Interviewer: The target is a TlpA family protein disulfide reductase from Ideonella: MTPNRRNWLTGAVVAGAAGLAGGWWWRGRTTAGSPPDEAALLSRLRSQAWPAPPGRPALAPAQWQERPLLVNFWATWCPPCVHELPALDAAAVRWPRVQVLGLALDGAEAVARFLDKTPVHYPVGVLGVGGLPMLQPLGNPNGGLPFSLLLSSRNEVLWRKLGATTPEELAQWLPRA

The starting minibinder is: SRRERRRREVEREFERILRDQERSGGDPDRFLREYDRLFGRYGYRLSRLFAELFDRYRRRLRRLGLDDADEFREFLRQ

Folding the sequences together gives this model.
Amino acid sequence: MTPNRRNWLTGAVVAGAAGLAGGWWWRGRTTAGSPPDEAALLSRLRSQAWPAPPGRPALAPAQWQERPLLVNFWATWCPPCVHELPALDAAAVRWPRVQVLGLALDGAEAVARFLDKTPVHYPVGVLGVGGLPMLQPLGNPNGGLPFSLLLSSRNEVLWRKLGATTPEELAQWLPRA
Amino acid sequence: SRRERRRREVEREFERILRDQERSGGDPDRFLREYDRLFGRYGYRLSRLFAELFDRYRRRLRRLGLDDADEFREFLRQ
Repeated sequence: MTPNRRNWLTGAVVAGAAGLAGGWWWRGRTTAGSPPDEAALLSRLRSQAWPAPPGRPALAPAQWQERPLLVNFWATWCPPCVHELPALDAAAVRWPRVQVLGLALDGAEAVARFLDKTPVHYPVGVLGVGGLPMLQPLGNPNGGLPFSLLLSSRNEVLWRKLGATTPEELAQWLPRA
Repeated sequence: SRRERRRREVEREFERILRDQERSGGDPDRFLREYDRLFGRYGYRLSRLFAELFDRYRRRLRRLGLDDADEFREFLRQ
């Protein structure tokens, strides 16, 4: 539990994209009504050891602290998310200076079963569905998937993509990170 | 409200396409096409609801071989 507790997040519901049912519970954080700012969330994306799916190695964020980071928010129940994974995997192999990190808004078992049949070369962490409110302060007011952020080695946002990435976009952005 | 109407419509449609697939017992392509359409219309706005529907109907989807996103990957490659 972070030392701060967040009240309701309404942005995704107001924007009409996220299925928030008028109530949203955080992991016991308490704040004077303020959501986490972007800088704090970007720091968490880089440094937090998100739970790995069962049967996968634990995430090792120390290995990418000094690297550009492409964070892809996805889920197995999201068809365009699933469609883009081969391009993301190919990109992770082609431009290894950029660390790709998949963060699944899904159950750990569902993610593990998916990856058993469709492996990727990059680490995947499990946020669970409860991570959807994190997307709003990261520049995704609807909480829609897929959503990707490319961060420089200094944690500056170089690119935000609402919706599926394409091989052309990945080739444009990743070599310049 | 509009949000409530959209939510109920998604729930009804998801249940309908699931029930249709259970009755037919055939190729899952029809379910996948219908689901892809439903997600395309509402998924960006109601992502949490789709997550809840997959969790709620997990056993039934598993019986049909549809709880695994690999079927979506194969379908989308068409």

Designer: All structures and binding outcomes here are computer predictions, not measurements.

Interviewer: In which direction do F39S and R45F push predicted binding?

Designer: Downward. In the second helix of the starting binder, Phe39 rests against the target's Trp77, Cys78, Pro79 and Pro80, while Arg45 has no stable partner. The variant has no reliable docked position. Serine is probably too small and polar to cover that patch, though the two mutations can't be judged separately. The starting design remains our template.

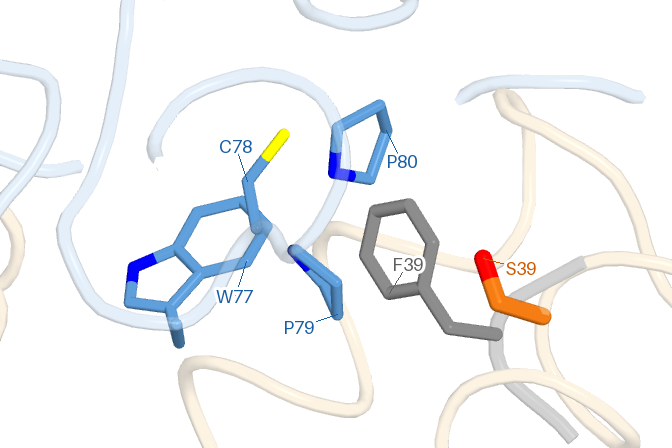
F39S overlaid on the template's pose near target Trp77 to Pro80, with the old side chain gray, the new one orange and target residues blue. Each close-up shows one of several predicted models, with close polar atoms joined by dashes; the discussion ignores those that don't recur across predictions.

Interviewer: R45N with F72E: good idea or bad idea?

Designer: Bad idea; predicted binding drops, and the binder can't be placed with confidence. Its Arg45 has no lasting contact to lose, and Phe72, in the fourth helix, only grazes target Thr76 and Pro79. Those contacts explain little, though a charge may be unwelcome on that side of the helix.

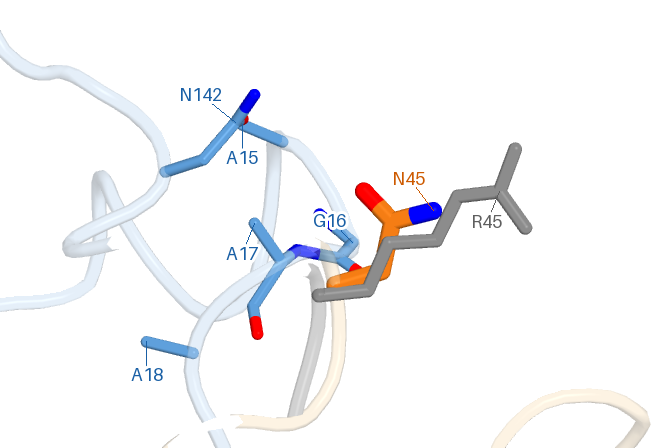
R45N overlaid on the template's pose, with target Ala15 to Ala18 and Asn142.

Interviewer: Gain, loss or no change from F39Q and L46H?

Designer: A predicted loss, again with uncertain docking. The binder's Leu46, in a loop, makes no regular contact, so suspicion falls on removing the Phe39 ring from target Trp77 to Pro80. Glutamine is longer than serine but still offers no broad nonpolar face.

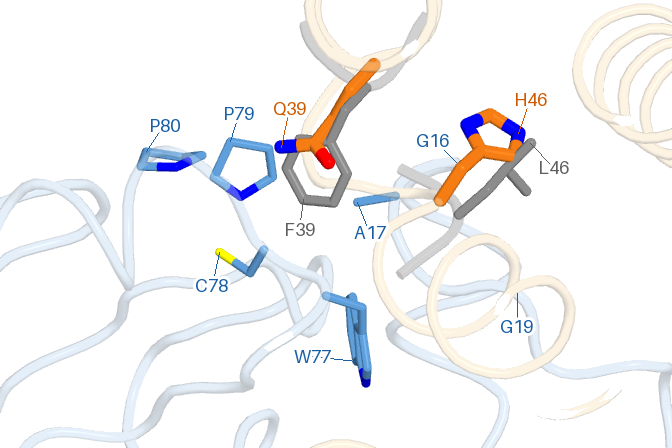
F39Q and L46H overlaid on the template's pose, with target Gly16, Ala17, Gly19 and Trp77 to Pro80.

Interviewer: Could D36T and F39Y boost affinity for the target?

Designer: Yes, they likely do. The binder's Tyr39 keeps all of phenylalanine's packing and adds a hydrogen bond to the backbone of target Leu145. Thr36 sits against target Pro79, which the aspartate only brushed. Nearby, binder Tyr44 moves from target Gly144 to Leu145 and Pro146, and binder Ser47 gains a hydrogen bond to the backbone of target Gly143. A ring with a polar tip seems well suited here, although either mutation could contribute. Both enter the template.

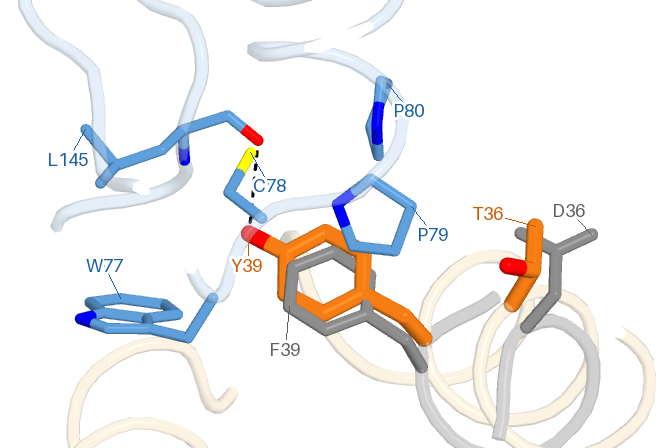
F39Y and D36T beside target Trp77 to Pro80 and Leu145.

Interviewer: What's the likely effect of F54H?

Designer: Likely no real change in binding. At position 54, in the binder's third helix, histidine leans on target Trp77 as phenylalanine does, while binder Tyr44 trades target Pro146 for Gly144. A smaller, more polar ring apparently suffices, but the template keeps Phe54.

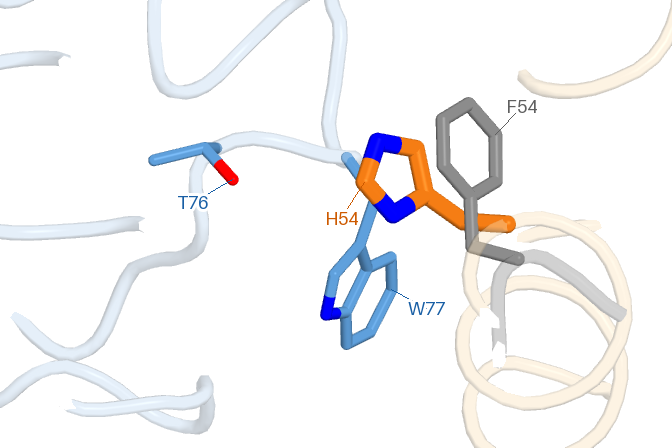
F54H with target Thr76 and Trp77.

Interviewer: Which way do R48D and A69E move binding?

Designer: Down, in the prediction. The binder's Arg48 lies against target Leu132, and its Ala69 against target Phe114. Asp48 hardly reaches that leucine, and Glu69 merely skims target Lys117. The binder shifts, losing contacts from its fourth helix, including Arg73's hydrogen bond to target Thr118. Both mutations put an acid beside a nonpolar surface, which may be the trouble.

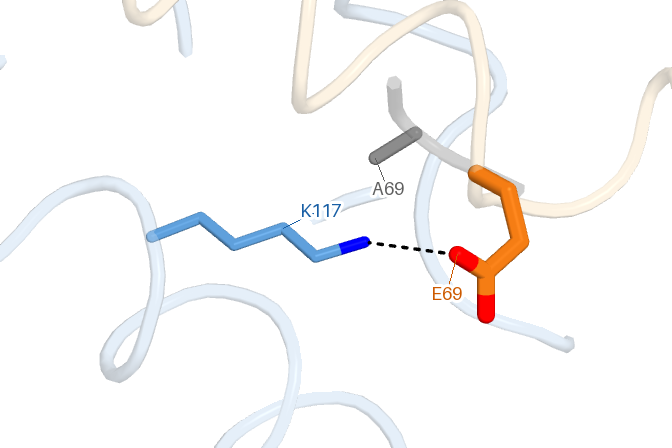
A69E near target Lys117, with the old binder overlaid on the new pose.

Interviewer: Is G40A a good idea or a bad one?

Designer: A bad one; modelled binding falls. Neither glycine nor alanine at this second-helix position holds on to the target, but binder Thr36 loses its contact with target Pro79. The added methyl might disturb the local fit, though the contacts give no direct cause.

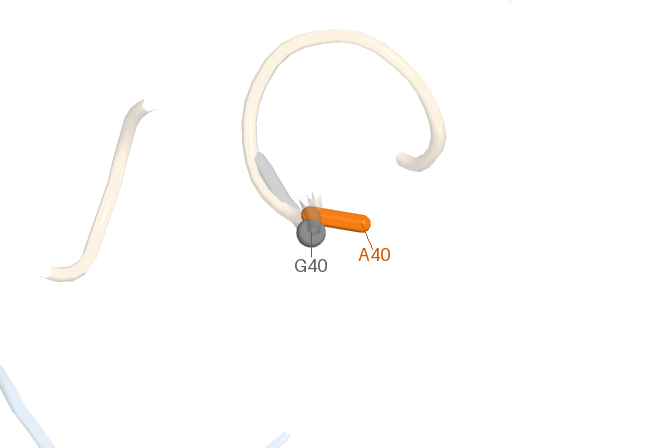
G40A, with no target residue close enough to draw.

Interviewer: Do Y35R and L76F bring a gain, a loss or no change?

Designer: A large predicted loss. The binder's Tyr35 hydrogen-bonds to the backbone of target Trp77 and packs against Pro79, while its Leu76 meets target Val82 and His83. After the mutations, no convincing arrangement emerges. Arginine may be a poor substitute for the ring, or phenylalanine too bulky for the leucine's place.

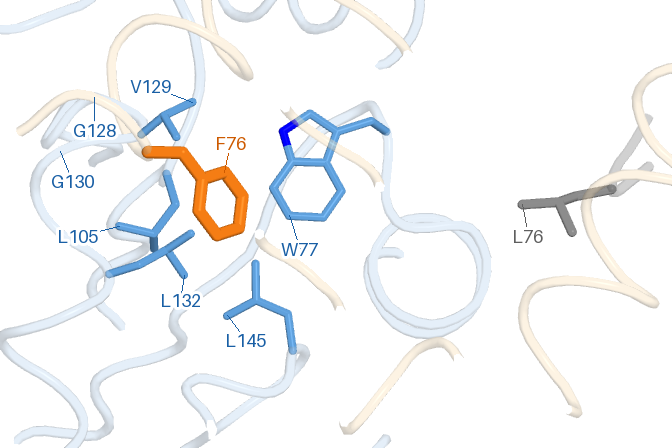
L76F overlaid on the template's pose, with target residues including Trp77, Val129, Leu132 and Leu145.

Interviewer: Could S47L and D68E strengthen binding?

Designer: No, they likely weaken it greatly. The binder's Ser47 touches target Trp77 and hydrogen-bonds to the backbone at Gly143 and Leu145. Leucine packs against target Trp77, Leu132, Gly144 and Leu145, but its side chain can't make such bonds. Binder Glu68 also loses the aspartate's salt bridge to target Lys117. The pose changes, pulling binder Tyr44 off target Leu145, Pro146 and Gly163. I suspect position 47 needs something small and polar.

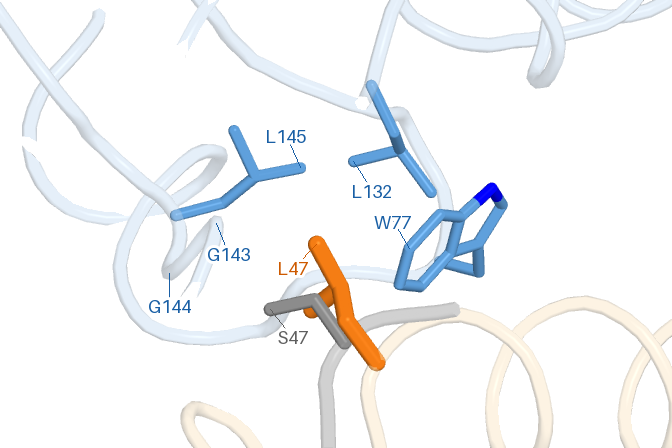
S47L among target Trp77, Leu132 and Gly143 to Leu145.

Interviewer: What should we expect from D68P?

Designer: Likely a gain in binding. The binder gives up Asp68's salt bridge to target Lys117, and proline settles against target Thr76 and Trp77. Binder Ala69 moves from target Phe114 to Ala110, and binder Asp70 leaves target Lys117 to pair with Arg113. Proline often fits well at the start of a helix, as here, so rigidity may help along with the packing. That lost salt bridge is evidently dispensable. Pro68 joins the template.

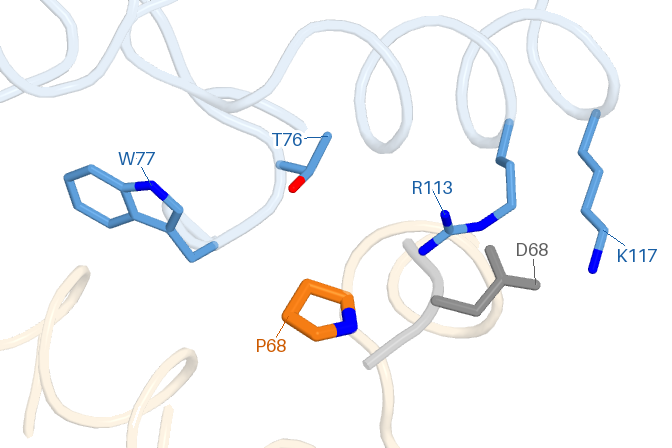
D68P with target Thr76, Trp77, Arg113 and Lys117.

Interviewer: Where do E71W and F72Y take predicted binding?

Designer: Upward. The binder's Glu71 has no settled contact, whereas tryptophan covers target Pro79 and Val82. Its Phe72 touches target Thr76, but as the binder repositions, Tyr72 reaches target Val82, Leu85, Pro86, Phe114 and Thr118. Binder Asp67 switches its salt bridge from target Arg113 to Lys117. Large rings plausibly suit this mostly nonpolar surface, though I can't divide the credit. Both go into the template.

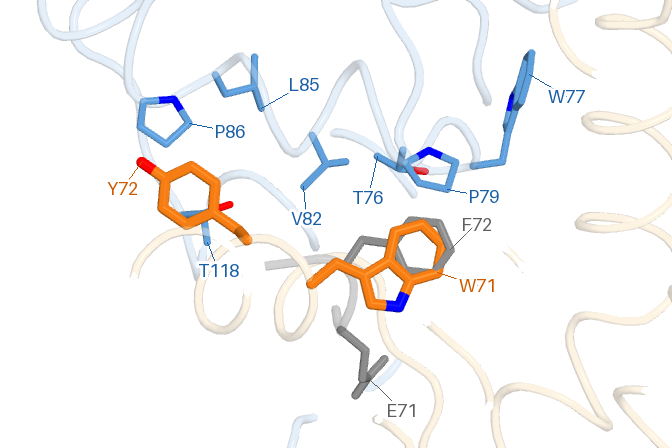
F72Y and E71W near target Pro79, Val82, Leu85, Pro86 and Thr118, with the old binder overlaid on the new pose.

Interviewer: Good idea or bad idea: A51S with F54M?

Designer: Bad idea, as predicted affinity declines. The binder's Ser51 meets target Trp77 and Val129 just as alanine does, and Met54 still touches target Trp77. Farther off, binder Pro68 leaves target Phe114, and Asp70 replaces Asp67 as the partner of target Lys117. The contacts don't settle the cause, but a hydroxyl may fit this greasy spot poorly, or the tryptophan may prefer a ring beside it.

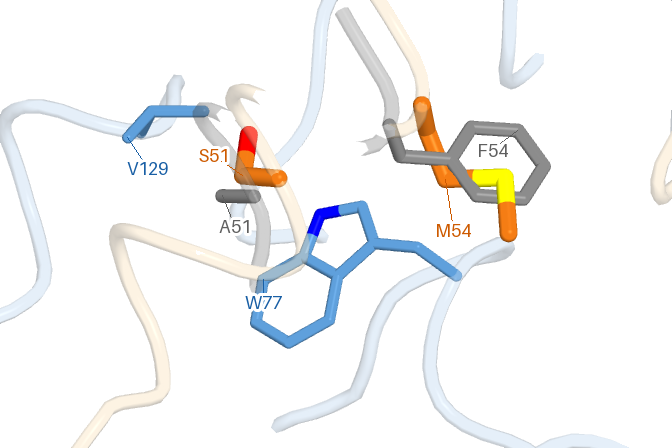
A51S and F54M beside target Trp77 and Val129.

Interviewer: And R48D with Y72E: gain, loss or no change?

Designer: A heavy loss, by the prediction. The binder's Arg48 spans target Val129 and Leu132, but aspartate scarcely touches the leucine. Glu72 abandons the tyrosine's whole patch and only grazes target Lys117. The binder shifts and its salt bridges rearrange, apparently without making up for the lost packing. Each of these acids has now appeared in two losing pairs, though never alone.

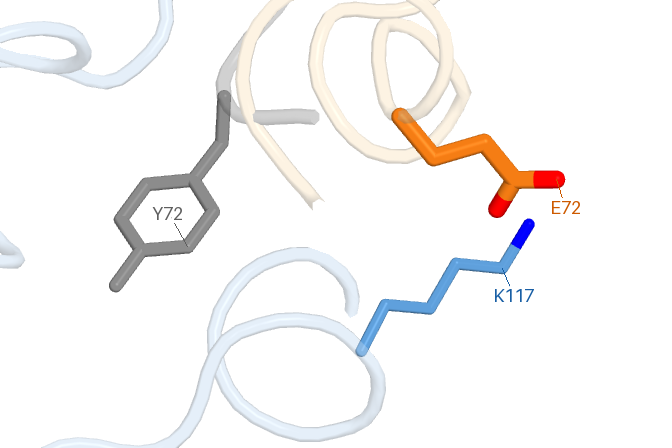
Y72E near target Lys117, with the old binder overlaid on the new pose.

Interviewer: Might D55V and A69V raise affinity?

Designer: No, they likely lower it. Binder position 55 stays clear of the target either way. Ala69 touches target Lys117, and valine adds Thr76, Ala110, Arg113 and Phe114. But the binder moves: its Ser47 leaves target Leu132 and swaps its backbone hydrogen bond from Gly143 to Leu145, and its Tyr44 leaves target Gly144. Extra bulk at one end may unsettle the other, so more contacts needn't mean a better design.

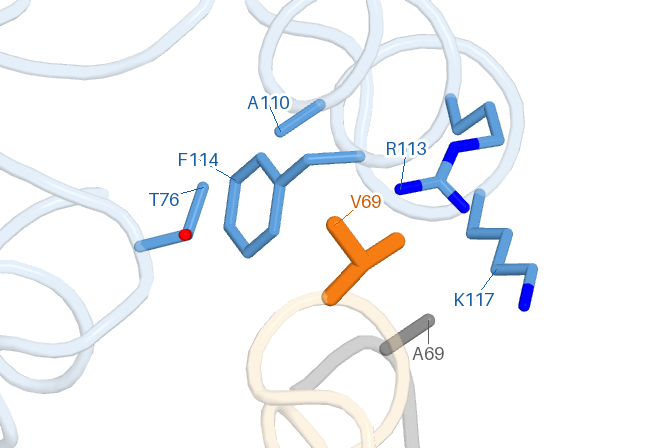
A69V among target Thr76, Ala110, Arg113, Phe114 and Lys117, with the old binder overlaid on the new pose.

Interviewer: How are Y39G and F75M likely to affect binding?

Designer: Likely a steep loss, with no dependable pose. Glycine removes the binder's ring from target Trp77 to Pro80, along with its hydrogen bond to Leu145. Methionine replaces the binder ring lying on target Val82 and His83. The earlier steps point toward position 39, but either could matter.

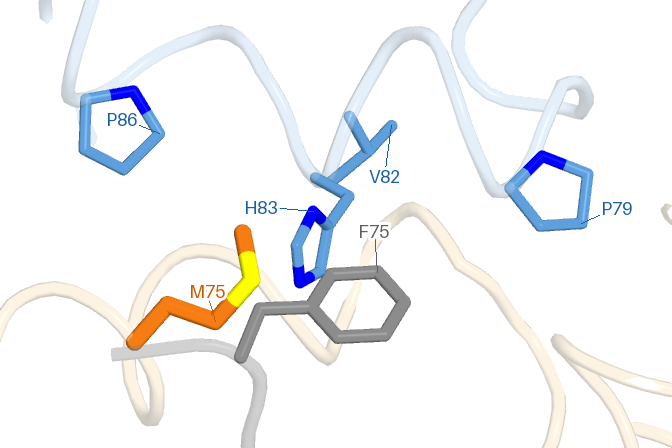
F75M with target Pro79, Val82, His83 and Pro86.

Interviewer: In which direction do T36F and Y39L send binding?

Designer: Sharply downward in the prediction, and the docking becomes uncertain. Leucine is nonpolar, but lacks the flat face and hydroxyl that binder Tyr39 offers target Trp77 to Pro80 and Leu145. Phenylalanine could also crowd target Pro79, where the binder's compact Thr36 sits.

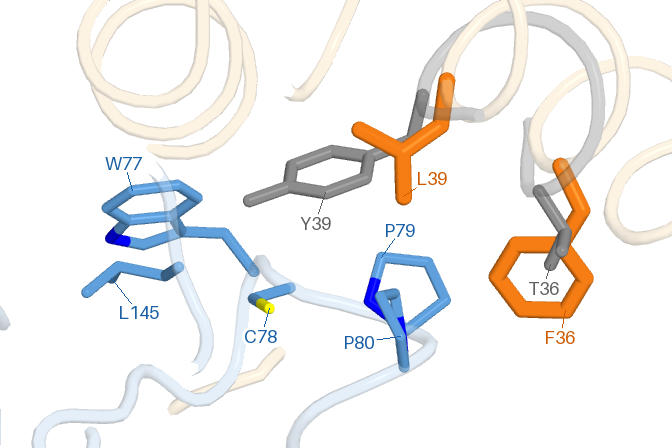
Y39L and T36F overlaid on the template's pose, with target Trp77 to Pro80 and Leu145.

Interviewer: R58Y and R62Y: good idea or bad?

Designer: Neither, really. Predicted binding holds steady. These positions in the binder's third helix make no persistent target contact as arginine or tyrosine, so the rings presumably have nothing to grip. The template stays as it is.

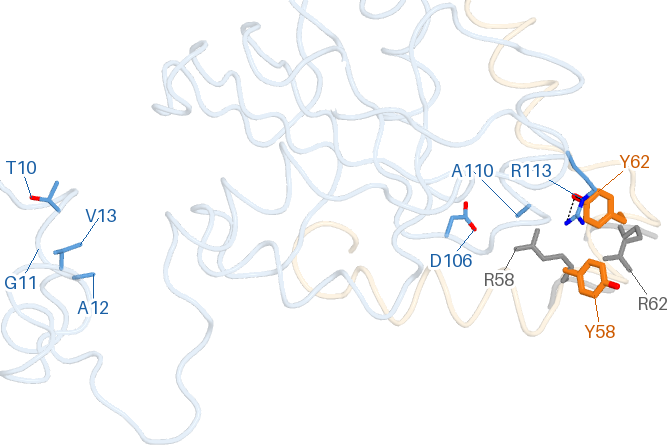
R62Y and R58Y, with target Thr10 to Val13, Asp106, Ala110 and Arg113.

Interviewer: Which design comes out best overall?

Designer: The template carrying D36T, F39Y, D68P, E71W and F72Y. Its modelled interface is confident, and it is predicted to bind far better than the start: SRRERRRREVEREFERILRDQERSGGDPDRFLREYTRLYGRYGYRLSRLFAELFDRYRRRLRRLGLDPADWYREFLRQ

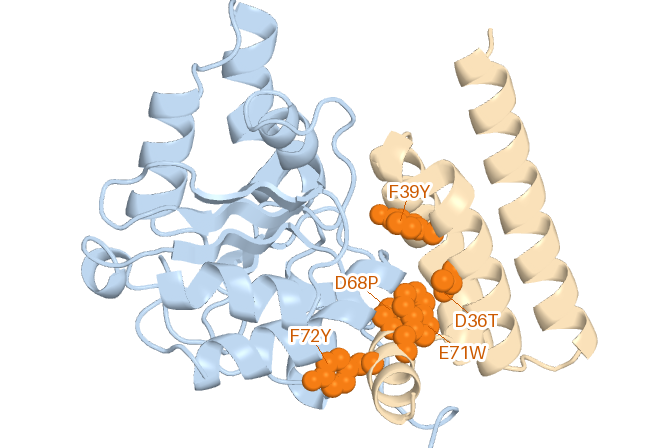
The final complex, with the target pale blue, the binder pale orange and side chains that differ from the start as orange spheres.

Interviewer: So what does this target want from a binder?

Designer: The predictions favor nonpolar cover around target Trp77 to Pro80, anchored by backbone hydrogen bonds. On the binder, that means tyrosines at 35 and 39, compact Thr36, and Phe50, Ala51 and a ring at 54 around the target's tryptophan. Binder Tyr44 and small, polar Ser47 hold the target loop from Gly143 to Pro146, while long Arg48 reaches target Val129 and Leu132.

In the binder's fourth helix, they favor Pro68, a small residue at 69, and aromatic Trp71, Tyr72 and Phe75 over the surface around target Val82, with Leu76 on target Pro86. Salt bridges appear more negotiable than packing.

They argue against losing the ring at binder position 39, placing acids at 48, 69 or 72, and adding bulk at 40, 47 or 69. Of those warnings, only the one about Gly40 rests on a single mutation; the others are inferred from pairs.